# An antibody Fv against a Polaromonas DUF4286 family protein

The binder covered a surface of a Polaromonas DUF4286 family protein where a helical stretch runs beside a β-strand, with charged side chains scattered among aromatic and small nonpolar ones. All structures and binding outcomes here were computed, and none came from an assay.

Target sequence: MKDAGYFYVVKFWVAPEGKTALMKWLADGHVAEVVSQPGFLWCRQLDLRQKDDKGWEAHSMIYGIESRAAFERYSADTALAAKFVEQRKSFVQFMRIERWDAPVVAAYDRPA

Starting design: VH: EVQLVESGGGLVQPGRSLRLSCAASGFIFFLYTMHWVRQAPGKGLEWVSGIDLDFFITDYADSVKGRFTISRDNAKNSLYLQMNSLRAEDTALYYCAKNRRNFPSYNDALDYWGQGTLVTVSS VL: DIQMTQSPSSLSASVGDRVTITCRASQSNSSYLNWFQHKPGKAPKLLIYGTDDLESGVPSRFSGSGSGTDFTLTISSLQPEDFATYYCQQSYRYVPITFGQGTKLEIK

Here is the predicted structure of the unmutated complex.
């Protein structure tokens, strides 16, 4: 993986009723479209193996990004954001999302 | 041009209720977290409540929890504050404000504000 | 909650002066600090976001700096239109937004 200077992290919870639609949406182009944005480097999708009080499964998307500036350009793209809101409209009622963005301040690699 | 126009303020007695509205235009309303901020006479700014863009996740200042309810209607480009069990200390000019980014949660400033609607709670 | 303490509470200065206003957070965190200008009868106006980023349309004489718990707004050469009350704001995920008490900047 290329070193990222900035991280964008999405944690989401999904009810059983929305899981198939959400996972298909992520896999069938959404994640690829986000990672193709200028300055985005990669994504890792995590099964967090946790559930909330309603039994909704927790998962995470972790995006590696070159810089804060690249993230700011992405977050300012209102046409892209509106597109994503529309695409998830039929299953968004079965989701909850929390989002973080932060600069990388230190990196620790395995010693050679 | 971004515009936020608050309404619904007025004079009410303690223990009663009011509902504030904020009409938004000039931006894609449903993409933004929205907030209420108030200023009591002679005092500074106090954040009251916020509501996110997707799932209507809400948060409140401790001073209003259990009494105030924030809501939004994205089809009408409108933000609301239902204020119940009003107290004299709730007397303030109430502002509607939006997040700078279409990113819902944190590390963000309130870039546009309305002119406010006055709530006076007095016997 | 994170409390924000501004100082001074009021300040007198002349046109052309360099002015500094400070804001202290009760806890160190990774949040950015934002600065607002507020004139009577007008809506608050965002000046600085993310500690040191200048909002579009704000004159370059305004600048922000700081980290941890201590933050500063600087006006490098005060203009007649800069007499106002200034507020700092912290915003951090999962913590209620809080403002400083305000600093009233008055003409000397």
């Amino acid at each position: 993986m290329k070193d990222a200077g900035y991280f964008y992290v999405v944690k989401f919870w999904v009810a059983p009723e929305g899981k198939t639609a959400l996972m298909k949406w992520l896999a069938d182009g959404h994640v690829a479209e986000v990672v193709s944005q200028p300055g985005f480097l990669w994504c890792r999708q995590l099964d967090l193996r946790q559930k909330d009080d309603k039994g909704w499964e927790a998962h995470s998307m972790i995006y590696g990004i070159e810089s804060r500036a690249a993230f700011e350009r992405y977050s300012a793209d209102t046409a892209l954001a509106a597109k994503f809101v529309e695409q998830r409209k039929s299953f968004v009622q079965f989701m909850r999302i929390e989002r973080w963005d932060a600069p990388v301040v230190a990196a620790y690699d395995r010693p050679a | 041009e971004v515009q936020l126009v608050e309404s619904g303020g007025g004079l009410v007695q303690p223990g009663r209720s009011l509902r504030l509205s904020c009409a938004a235009s000039g931006f894609i309303f449903f993409l933004y977290t929205m907030h209420w901020v108030r200023q009591a006479p002679g005092k500074g700014l106090e954040w009251v409540s916020g509501i996110d863009l997707d799932f209507f996740i809400t948060d409140y200042a401790d001073s209003v929890k259990g009494r105030f309810t924030i809501s939004r209607d994205n089809a009408k480009n409108s933000l609301y504050l239902q204020m119940n069990s009003l107290r004299a200390e709730d007397t303030a000019l109430y502002y509607c404000a939006k997040n700078r980014r279409n990113f819902p949660s944190y590390n963000d400033a309130l870039d546009y504000w309305g002119q406010g609607t006055l709530v006076t709670v007095s016997s | 909650d994170i409390q924000m303490t501004q100082s001074p509470s009021s300040l007198s200065a002349s046109v052309g002066d360099r002015v500094t206003i400070t804001c202290r957070a009760s806890q160190s965190n990774s949040s950015y600090l934002n600065w607002f200008q507020h004139k009577p009868g007008k809506a608050p106006k965002l000046l600085i976001y993310g500690t040191d980023d200048l909002e579009s349309g704000v004159p370059s004489r305004f600048s922000g700096s700081g980290s941890g718990t201590d933050f500063t707004l600087t006006i490098s050469s005060l203009q007649p239109e800069d007499f106002a009350t200034y507020y700092c704001q912290q915003s951090y995920r999962y913590v209620p937004i809080t403002f400083g008490q305000g600093t009233k900047l008055e003409i000397k």

Residues are numbered sequentially along each chain, not by an antibody scheme. Binder residues are labelled heavy-chain or light-chain, as are their mutations, and unlabelled residues belong to the target.

At the start, CDR-H3 bridged the helix around S75 and the strand from E98 to D101. CDR-H1 lay on T78 to V85, CDR-H2 reached R88 and V92, and the light chain met R68 and the strand.

## The helical face

Trial 1 made heavy-chain L31P/Y32K/R100L. The leucine had rested on T78, A81 and A82, the tyrosine had grazed T78, and the arginine had formed a salt bridge with E72. In simulations of the complex, the variant was predicted to bind less favorably than the starting design, which remained the running best. It could not be placed reliably on the target, so its contacts were unknown. Losing a nonpolar contact and a charge pair together may have been costly.

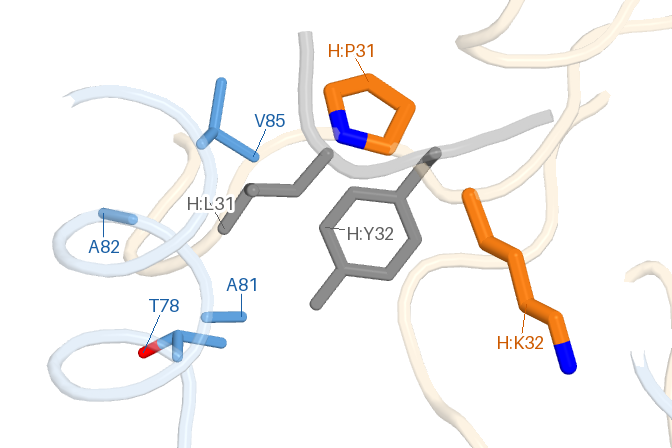
Heavy-chain L31P/Y32K laid onto the earlier pose near T78, A81, A82 and V85, with old side chains gray, new ones orange and target residues blue. In every panel, a dashed line is a polar contact in that particular model; only those that persist from model to model count as bonds in the text.

Trial 2 combined heavy-chain N102V with light-chain R93G/Y94G. The asparagine had hydrogen-bonded to the S75 backbone, while the light-chain pair had lain along E98 to W100, the arginine bonding to the R99 backbone. This binder was predicted to outbind the running best by a wide margin, and all three mutations were kept. The valine made a backbone-to-backbone hydrogen bond with S75 and nestled against A76 and A81, whose methyl groups suit a nonpolar partner. The glycines made no lasting contact but may have given CDR-H3 room to settle. The credit could not be divided.

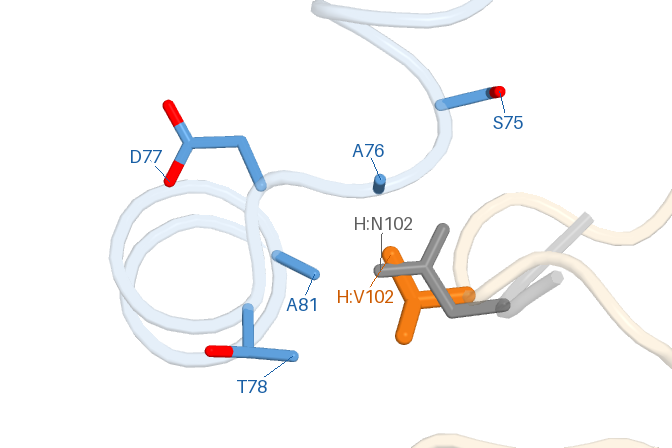
Heavy-chain N102V beside S75, A76, T78 and A81.

Trial 3 made heavy-chain F55Y/F103V. The first phenylalanine no longer had a steady partner, and the second now lay against Y74, S75, A81 and F84. The computed verdict was stabilizing for binding, and the pair joined the running best. The tyrosine stayed clear of the target, while the valine touched Y8, Y74 and S75. A compact side chain may have fitted better between helix and sheet, though neither mutation was tried alone.

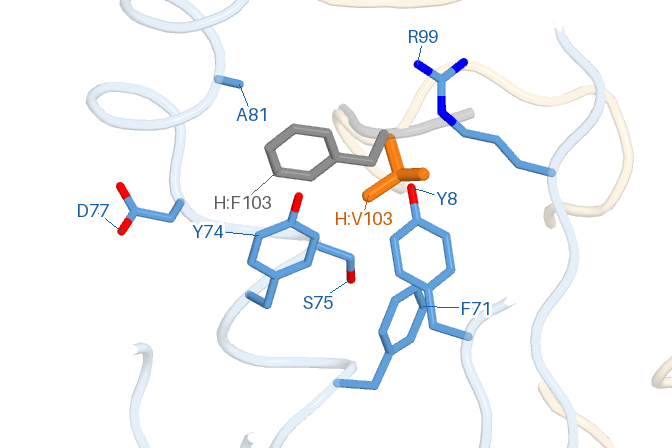
Heavy-chain F103V among Y8, Y74, S75 and A81.

Trial 4 combined heavy-chain Y32I/V102A with light-chain Y32E. The heavy-chain tyrosine had brushed T78, the valine had covered A76 and A81, and the light-chain tyrosine had touched R68 and P103. Simulations predicted that the variant would bind less favorably than the running best. The alanine kept the backbone bond to S75 but lost the nonpolar contacts, and the isoleucine found no partner. New salt bridges, including the glutamate's with R68, apparently did not repay the lost packing.

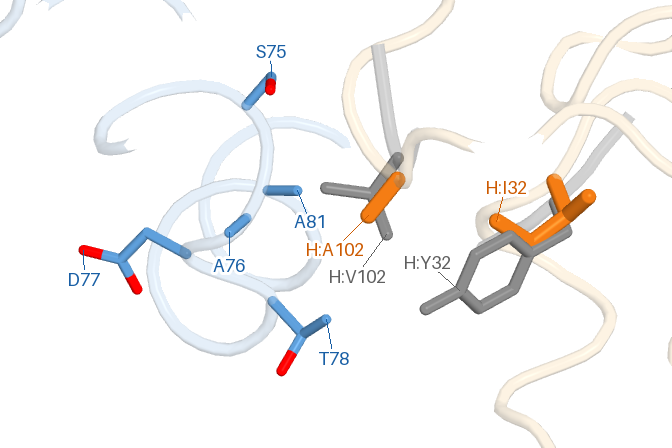
Heavy-chain V102A/Y32I near S75, A76, T78 and A81.

## The strand from E98 to D101

Trial 5 made heavy-chain Y106R, replacing a tyrosine with no persistent target contact. The binder was predicted to roughly match the running best and was not kept. The arginine paired with E98, leaned on W100 and bonded backbone to backbone with R99. These contacts did not explain the flat result, though an exposed salt bridge often barely repays the cost of shedding water.

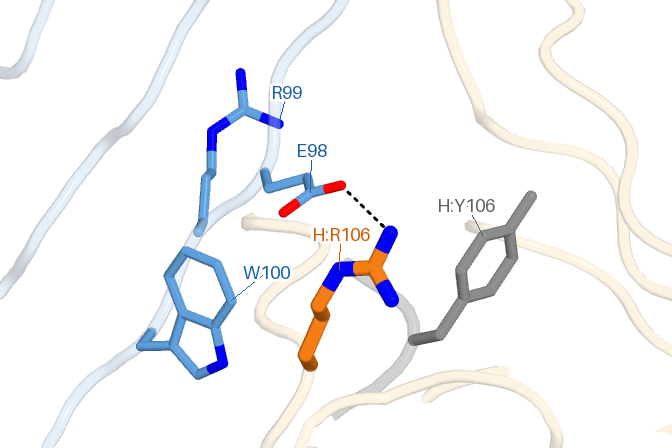
Heavy-chain Y106R beside E98, R99 and W100.

Trial 6 made heavy-chain S105T, where the serine had only skimmed R99. The change was computed to stabilize binding and was carried forward. The threonine fitted against Y8, F71, R99, W100 and D101 and hydrogen-bonded to D101, while heavy-chain Y106 gained a hydrogen bond to E98. The added methyl probably filled a small hollow and steadied the loop, leaving a hydroxyl for the carboxylate.

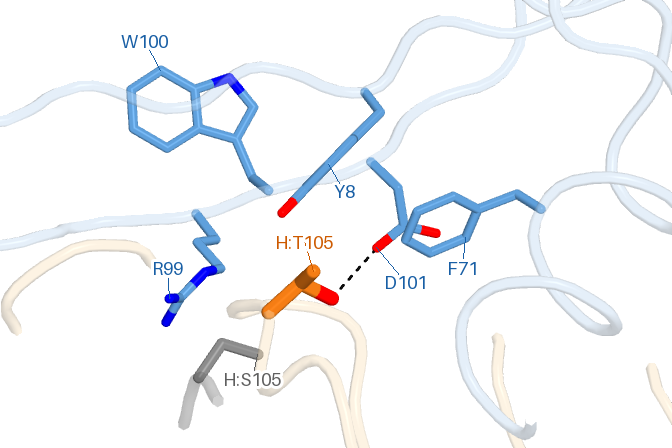
Heavy-chain S105T among Y8, F71, R99, W100 and D101.

## The flanking loops and the charged patch

Trial 7 made heavy-chain L53F in CDR-H2, where the leucine had lightly touched V85 and R88. In simulations, the variant was predicted to bind far less favorably than the running best. The ring made the same glancing contacts, but heavy-chain D54 lost V92, heavy-chain R101 lost F71, and heavy-chain Y106 lost its bond to E98. The extra bulk may have displaced neighboring loops.

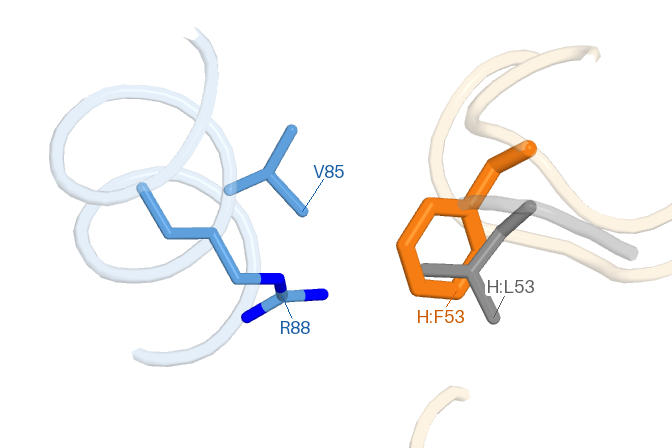
Heavy-chain L53F near V85 and R88.

Trial 8 combined heavy-chain R101F/Y106R with light-chain D53I. The arginine had lain on F71 and S75 and bridged E72 and D101. The tyrosine had bonded to E98 and the R99 backbone and touched W100, and the aspartate had paired with R68. The binder was predicted to underperform the running best. The new arginine held the strand and the isoleucine touched R68, but the phenylalanine kept only S75, and heavy-chain R100 let go of E72. Leaving the acidic residues unpaired was a likely cost.

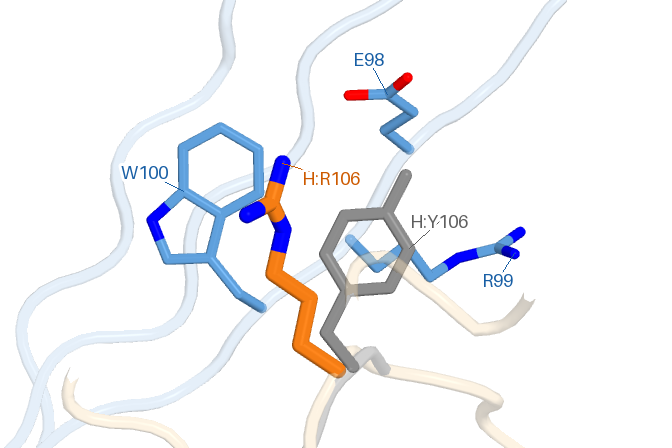
Heavy-chain Y106R against E98, R99 and W100.

Trial 9 made heavy-chain R101F/V102P/Y106R, replacing the arginine between E72 and D101, the valine bonded to the S75 backbone and the tyrosine on the strand. The computed verdict was strongly destabilizing for binding. The phenylalanine and proline both lay on the helix, but the salt bridges to E72 and D101 were gone, and the new arginine kept only the backbone bond to R99. Proline has no amide hydrogen, and the S75 bond passed to heavy-chain V103, suggesting a shifted loop.

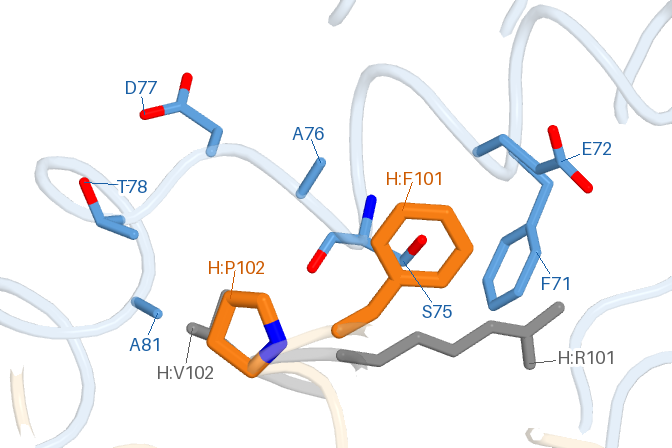
Heavy-chain R101F/V102P along E72, S75, A76, T78 and A81.

Trial 10 combined heavy-chain Y55N/T105K with light-chain Y49D. The heavy-chain tyrosine had been free of the target, the threonine had filled the hollow by Y8 and F71, and the light-chain tyrosine had grazed R68 and E72. From simulations of the complex, the variant was expected to bind much less favorably than the running best. The asparagine bonded to the V92 and M95 backbones, but the aspartate sat near the like-charged E72. The lysine gave up the threonine's packing and paired with D101, apparently at the expense of heavy-chain R101. Either charge could have hurt.

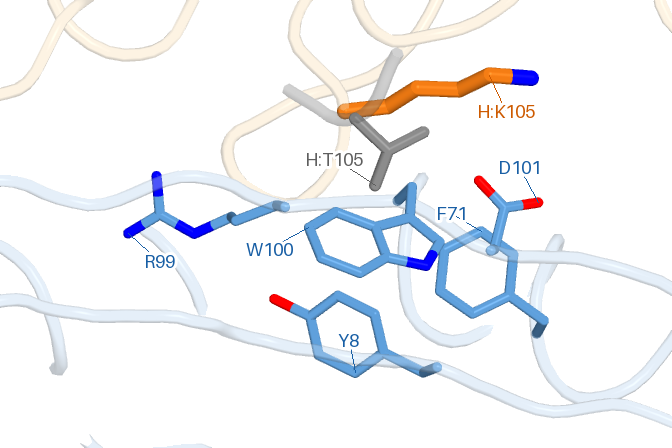
Heavy-chain T105K near Y8, F71, R99, W100 and D101.

Trial 11 combined heavy-chain L31Y with light-chain Y32F/Y49P. The leucine had covered T78, A81 and A82, and the tyrosines had respectively touched P103 and skimmed R68 and E72. The binder was predicted to fall far short of the running best. The phenylalanine added Y6, but the new tyrosine missed A81 and heavy-chain F30 lost V85. These modest shifts hardly explained so large a drop, and the proline, which merely brushed R68, may have strained the framework.

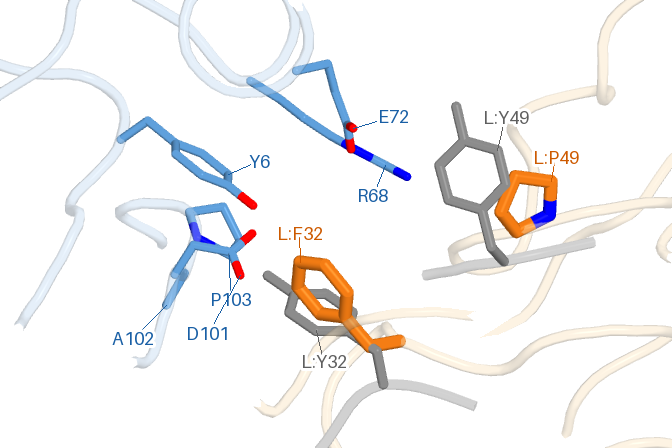
Light-chain Y32F/Y49P near Y6, R68, E72 and P103.

Trial 12 combined heavy-chain R101K with light-chain Y32L/D53W. The arginine had bridged E72 and D101, the tyrosine had touched P103, and the aspartate had paired with R68 while lying close to E72. The set was computed to be about neutral for binding and was not adopted. The lysine retained S75 and the D101 bridge, the leucine lost contact, and the tryptophan spread over R68, A69 and E72. The preserved positive charge, added packing and relief of repulsion may have balanced the losses.

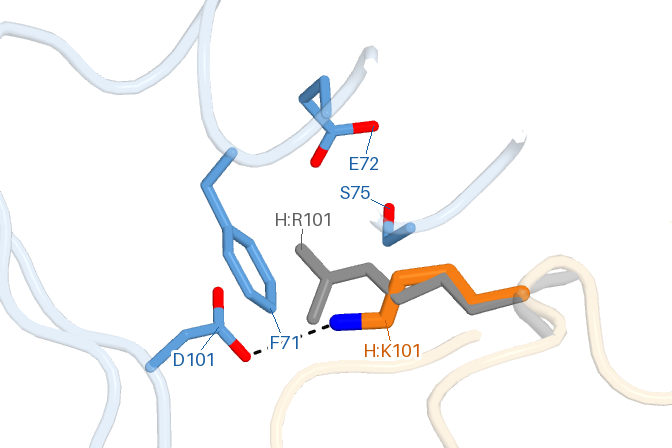
Heavy-chain R101K among F71, E72, S75 and D101.

## CDR-H3 between helix and strand

Trial 13 made heavy-chain R101F alone, removing the arginine that touched F71 and S75 and paired with E72 and D101. In simulations, the variant was predicted to bind less favorably than the running best. The ring settled on E72, S75 and A76, but the arginine's bridges vanished, as did that of heavy-chain R100 to E72. This acidic patch seemed to need a cation, and this mutation could account for the loss in trial 8.

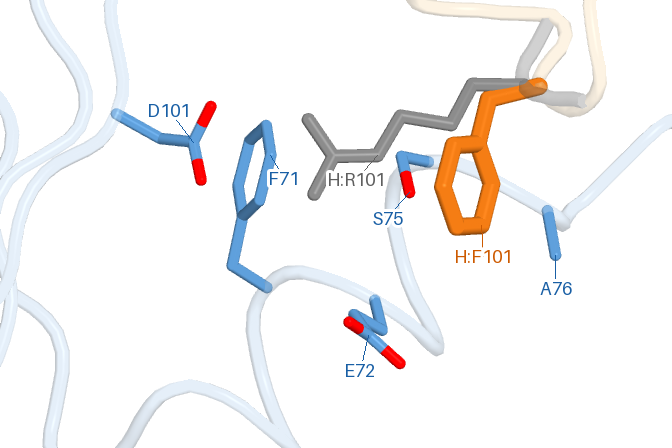
Heavy-chain R101F near F71, E72, S75, A76 and D101.

Trial 14 combined heavy-chain V103L/T105V with light-chain Y32N. The valine had sat against Y8, Y74 and S75, the threonine had lain in its hollow bonded to D101, and the tyrosine had touched P103. The binder was predicted to underperform the running best by a wide margin. The leucine shifted toward A81 and F84, the new valine kept only F71, and the asparagine just reached D101. Heavy-chain Y106 also lost E98. Since valine resembles threonine in shape, the missing hydroxyl was a suspect, as was the leucine's bulk.

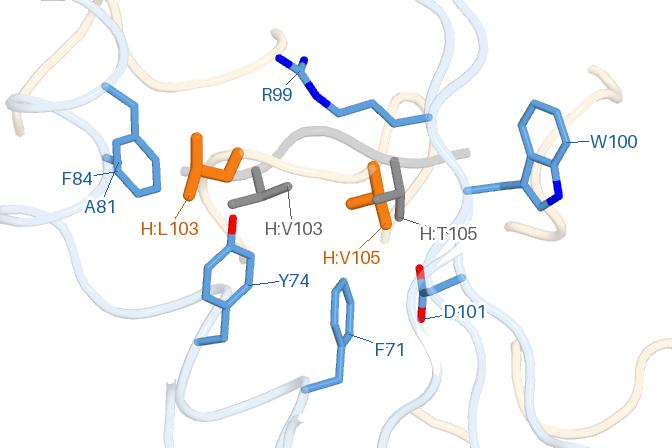
Heavy-chain V103L/T105V near F71, Y74, A81, F84 and D101.

Trial 15 made heavy-chain V102P/Y106R. The valine had bonded to the S75 backbone and covered A76, T78 and A81, and the tyrosine had lined E98 to W100. The computed verdict was strongly destabilizing for binding. The arginine held the strand and the proline kept the nonpolar contacts, but the S75 bond again moved to heavy-chain V103. Since heavy-chain Y106R had been neutral in trial 5, the proline's altered backbone was the likely cause.

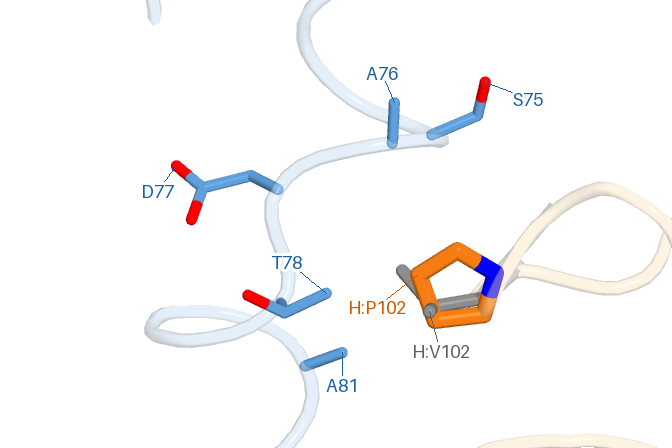
Heavy-chain V102P beside S75, A76, T78 and A81.

Trial 16 combined heavy-chain Y106R with light-chain D53I, replacing the tyrosine bonded to E98 and the aspartate paired with R68. Simulations predicted that the variant would bind about as favorably as the running best, which stayed in place. The arginine bridged to E98 and kept W100 and the R99 backbone bond, while the isoleucine leaned on R68. As in trial 12, the aspartate seemed replaceable, perhaps because repulsion from E72 offset its salt bridge.

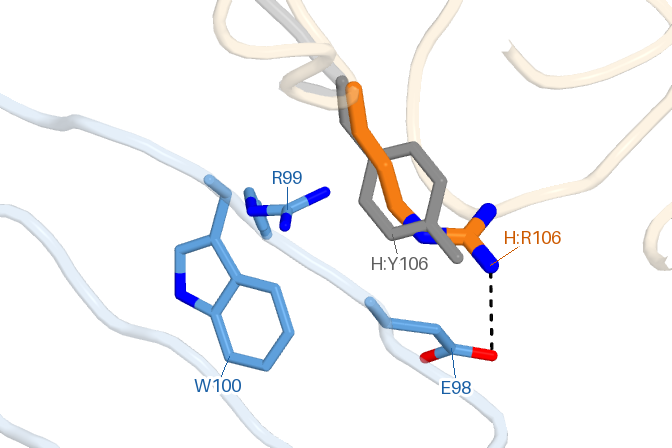
Heavy-chain Y106R along E98, R99 and W100.

Trial 17 combined heavy-chain V103Q/Y106I with light-chain Y32R. The valine had touched Y8, Y74 and S75, the heavy-chain tyrosine had held the strand, and the light-chain tyrosine had met P103. The binder was predicted to trail the running best badly. The glutamine hydrogen-bonded to Y74 and S75, and the arginine paired with D101. However, the isoleucine left the strand and heavy-chain T105 lost Y8 and R99, so the polar gains probably could not offset a loosened CDR-H3.

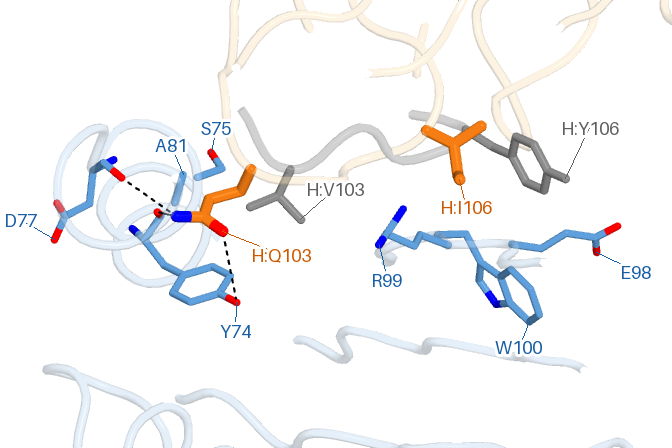
Heavy-chain V103Q/Y106I near Y74, S75, E98, R99 and W100.

## The whole interface

The best design overall came from trial 6 and carried heavy-chain F55Y/N102V/F103V/S105T with light-chain R93G/Y94G. It was predicted to bind far more favorably than the start, with a confidently modelled interface.

Final design: VH: EVQLVESGGGLVQPGRSLRLSCAASGFIFFLYTMHWVRQAPGKGLEWVSGIDLDYFITDYADSVKGRFTISRDNAKNSLYLQMNSLRAEDTALYYCAKNRRVVPTYNDALDYWGQGTLVTVSS VL: DIQMTQSPSSLSASVGDRVTITCRASQSNSSYLNWFQHKPGKAPKLLIYGTDDLESGVPSRFSGSGSGTDFTLTISSLQPEDFATYYCQQSYGGVPITFGQGTKLEIK

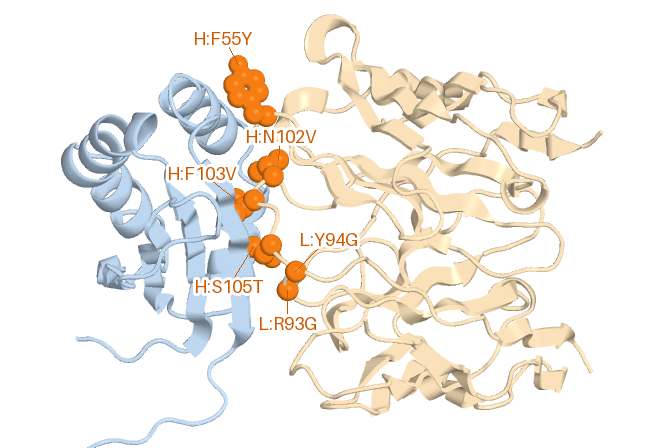
The final complex, with the target pale blue, the binder pale orange and side chains that differ from the start as orange spheres.

The predictions favored an interface carried by CDR-H3. Heavy-chain 101 needed a positive charge for E72 and D101, supported by heavy-chain R100. Heavy-chain 102 favored valine, covering A76, T78 and A81 while bonding to the S75 backbone, and heavy-chain 103 did best with a compact valine by Y8 and Y74. Heavy-chain 105 favored threonine, offering a methyl to the hollow and a hydroxyl to D101. Heavy-chain 106 accepted tyrosine or arginine along the strand.

Around this core, heavy-chain F30 and L31 covered the helix, heavy-chain D54 paired with R88, and light-chain D52 and D53 paired with R68, the latter tolerating nonpolar replacements. The predictions argued against phenylalanine at heavy-chain 53 or 101 and proline at heavy-chain 102. Less certainly, since these changes came in groups, they disfavored added negative charge near E72 and trading close packing for new salt bridges.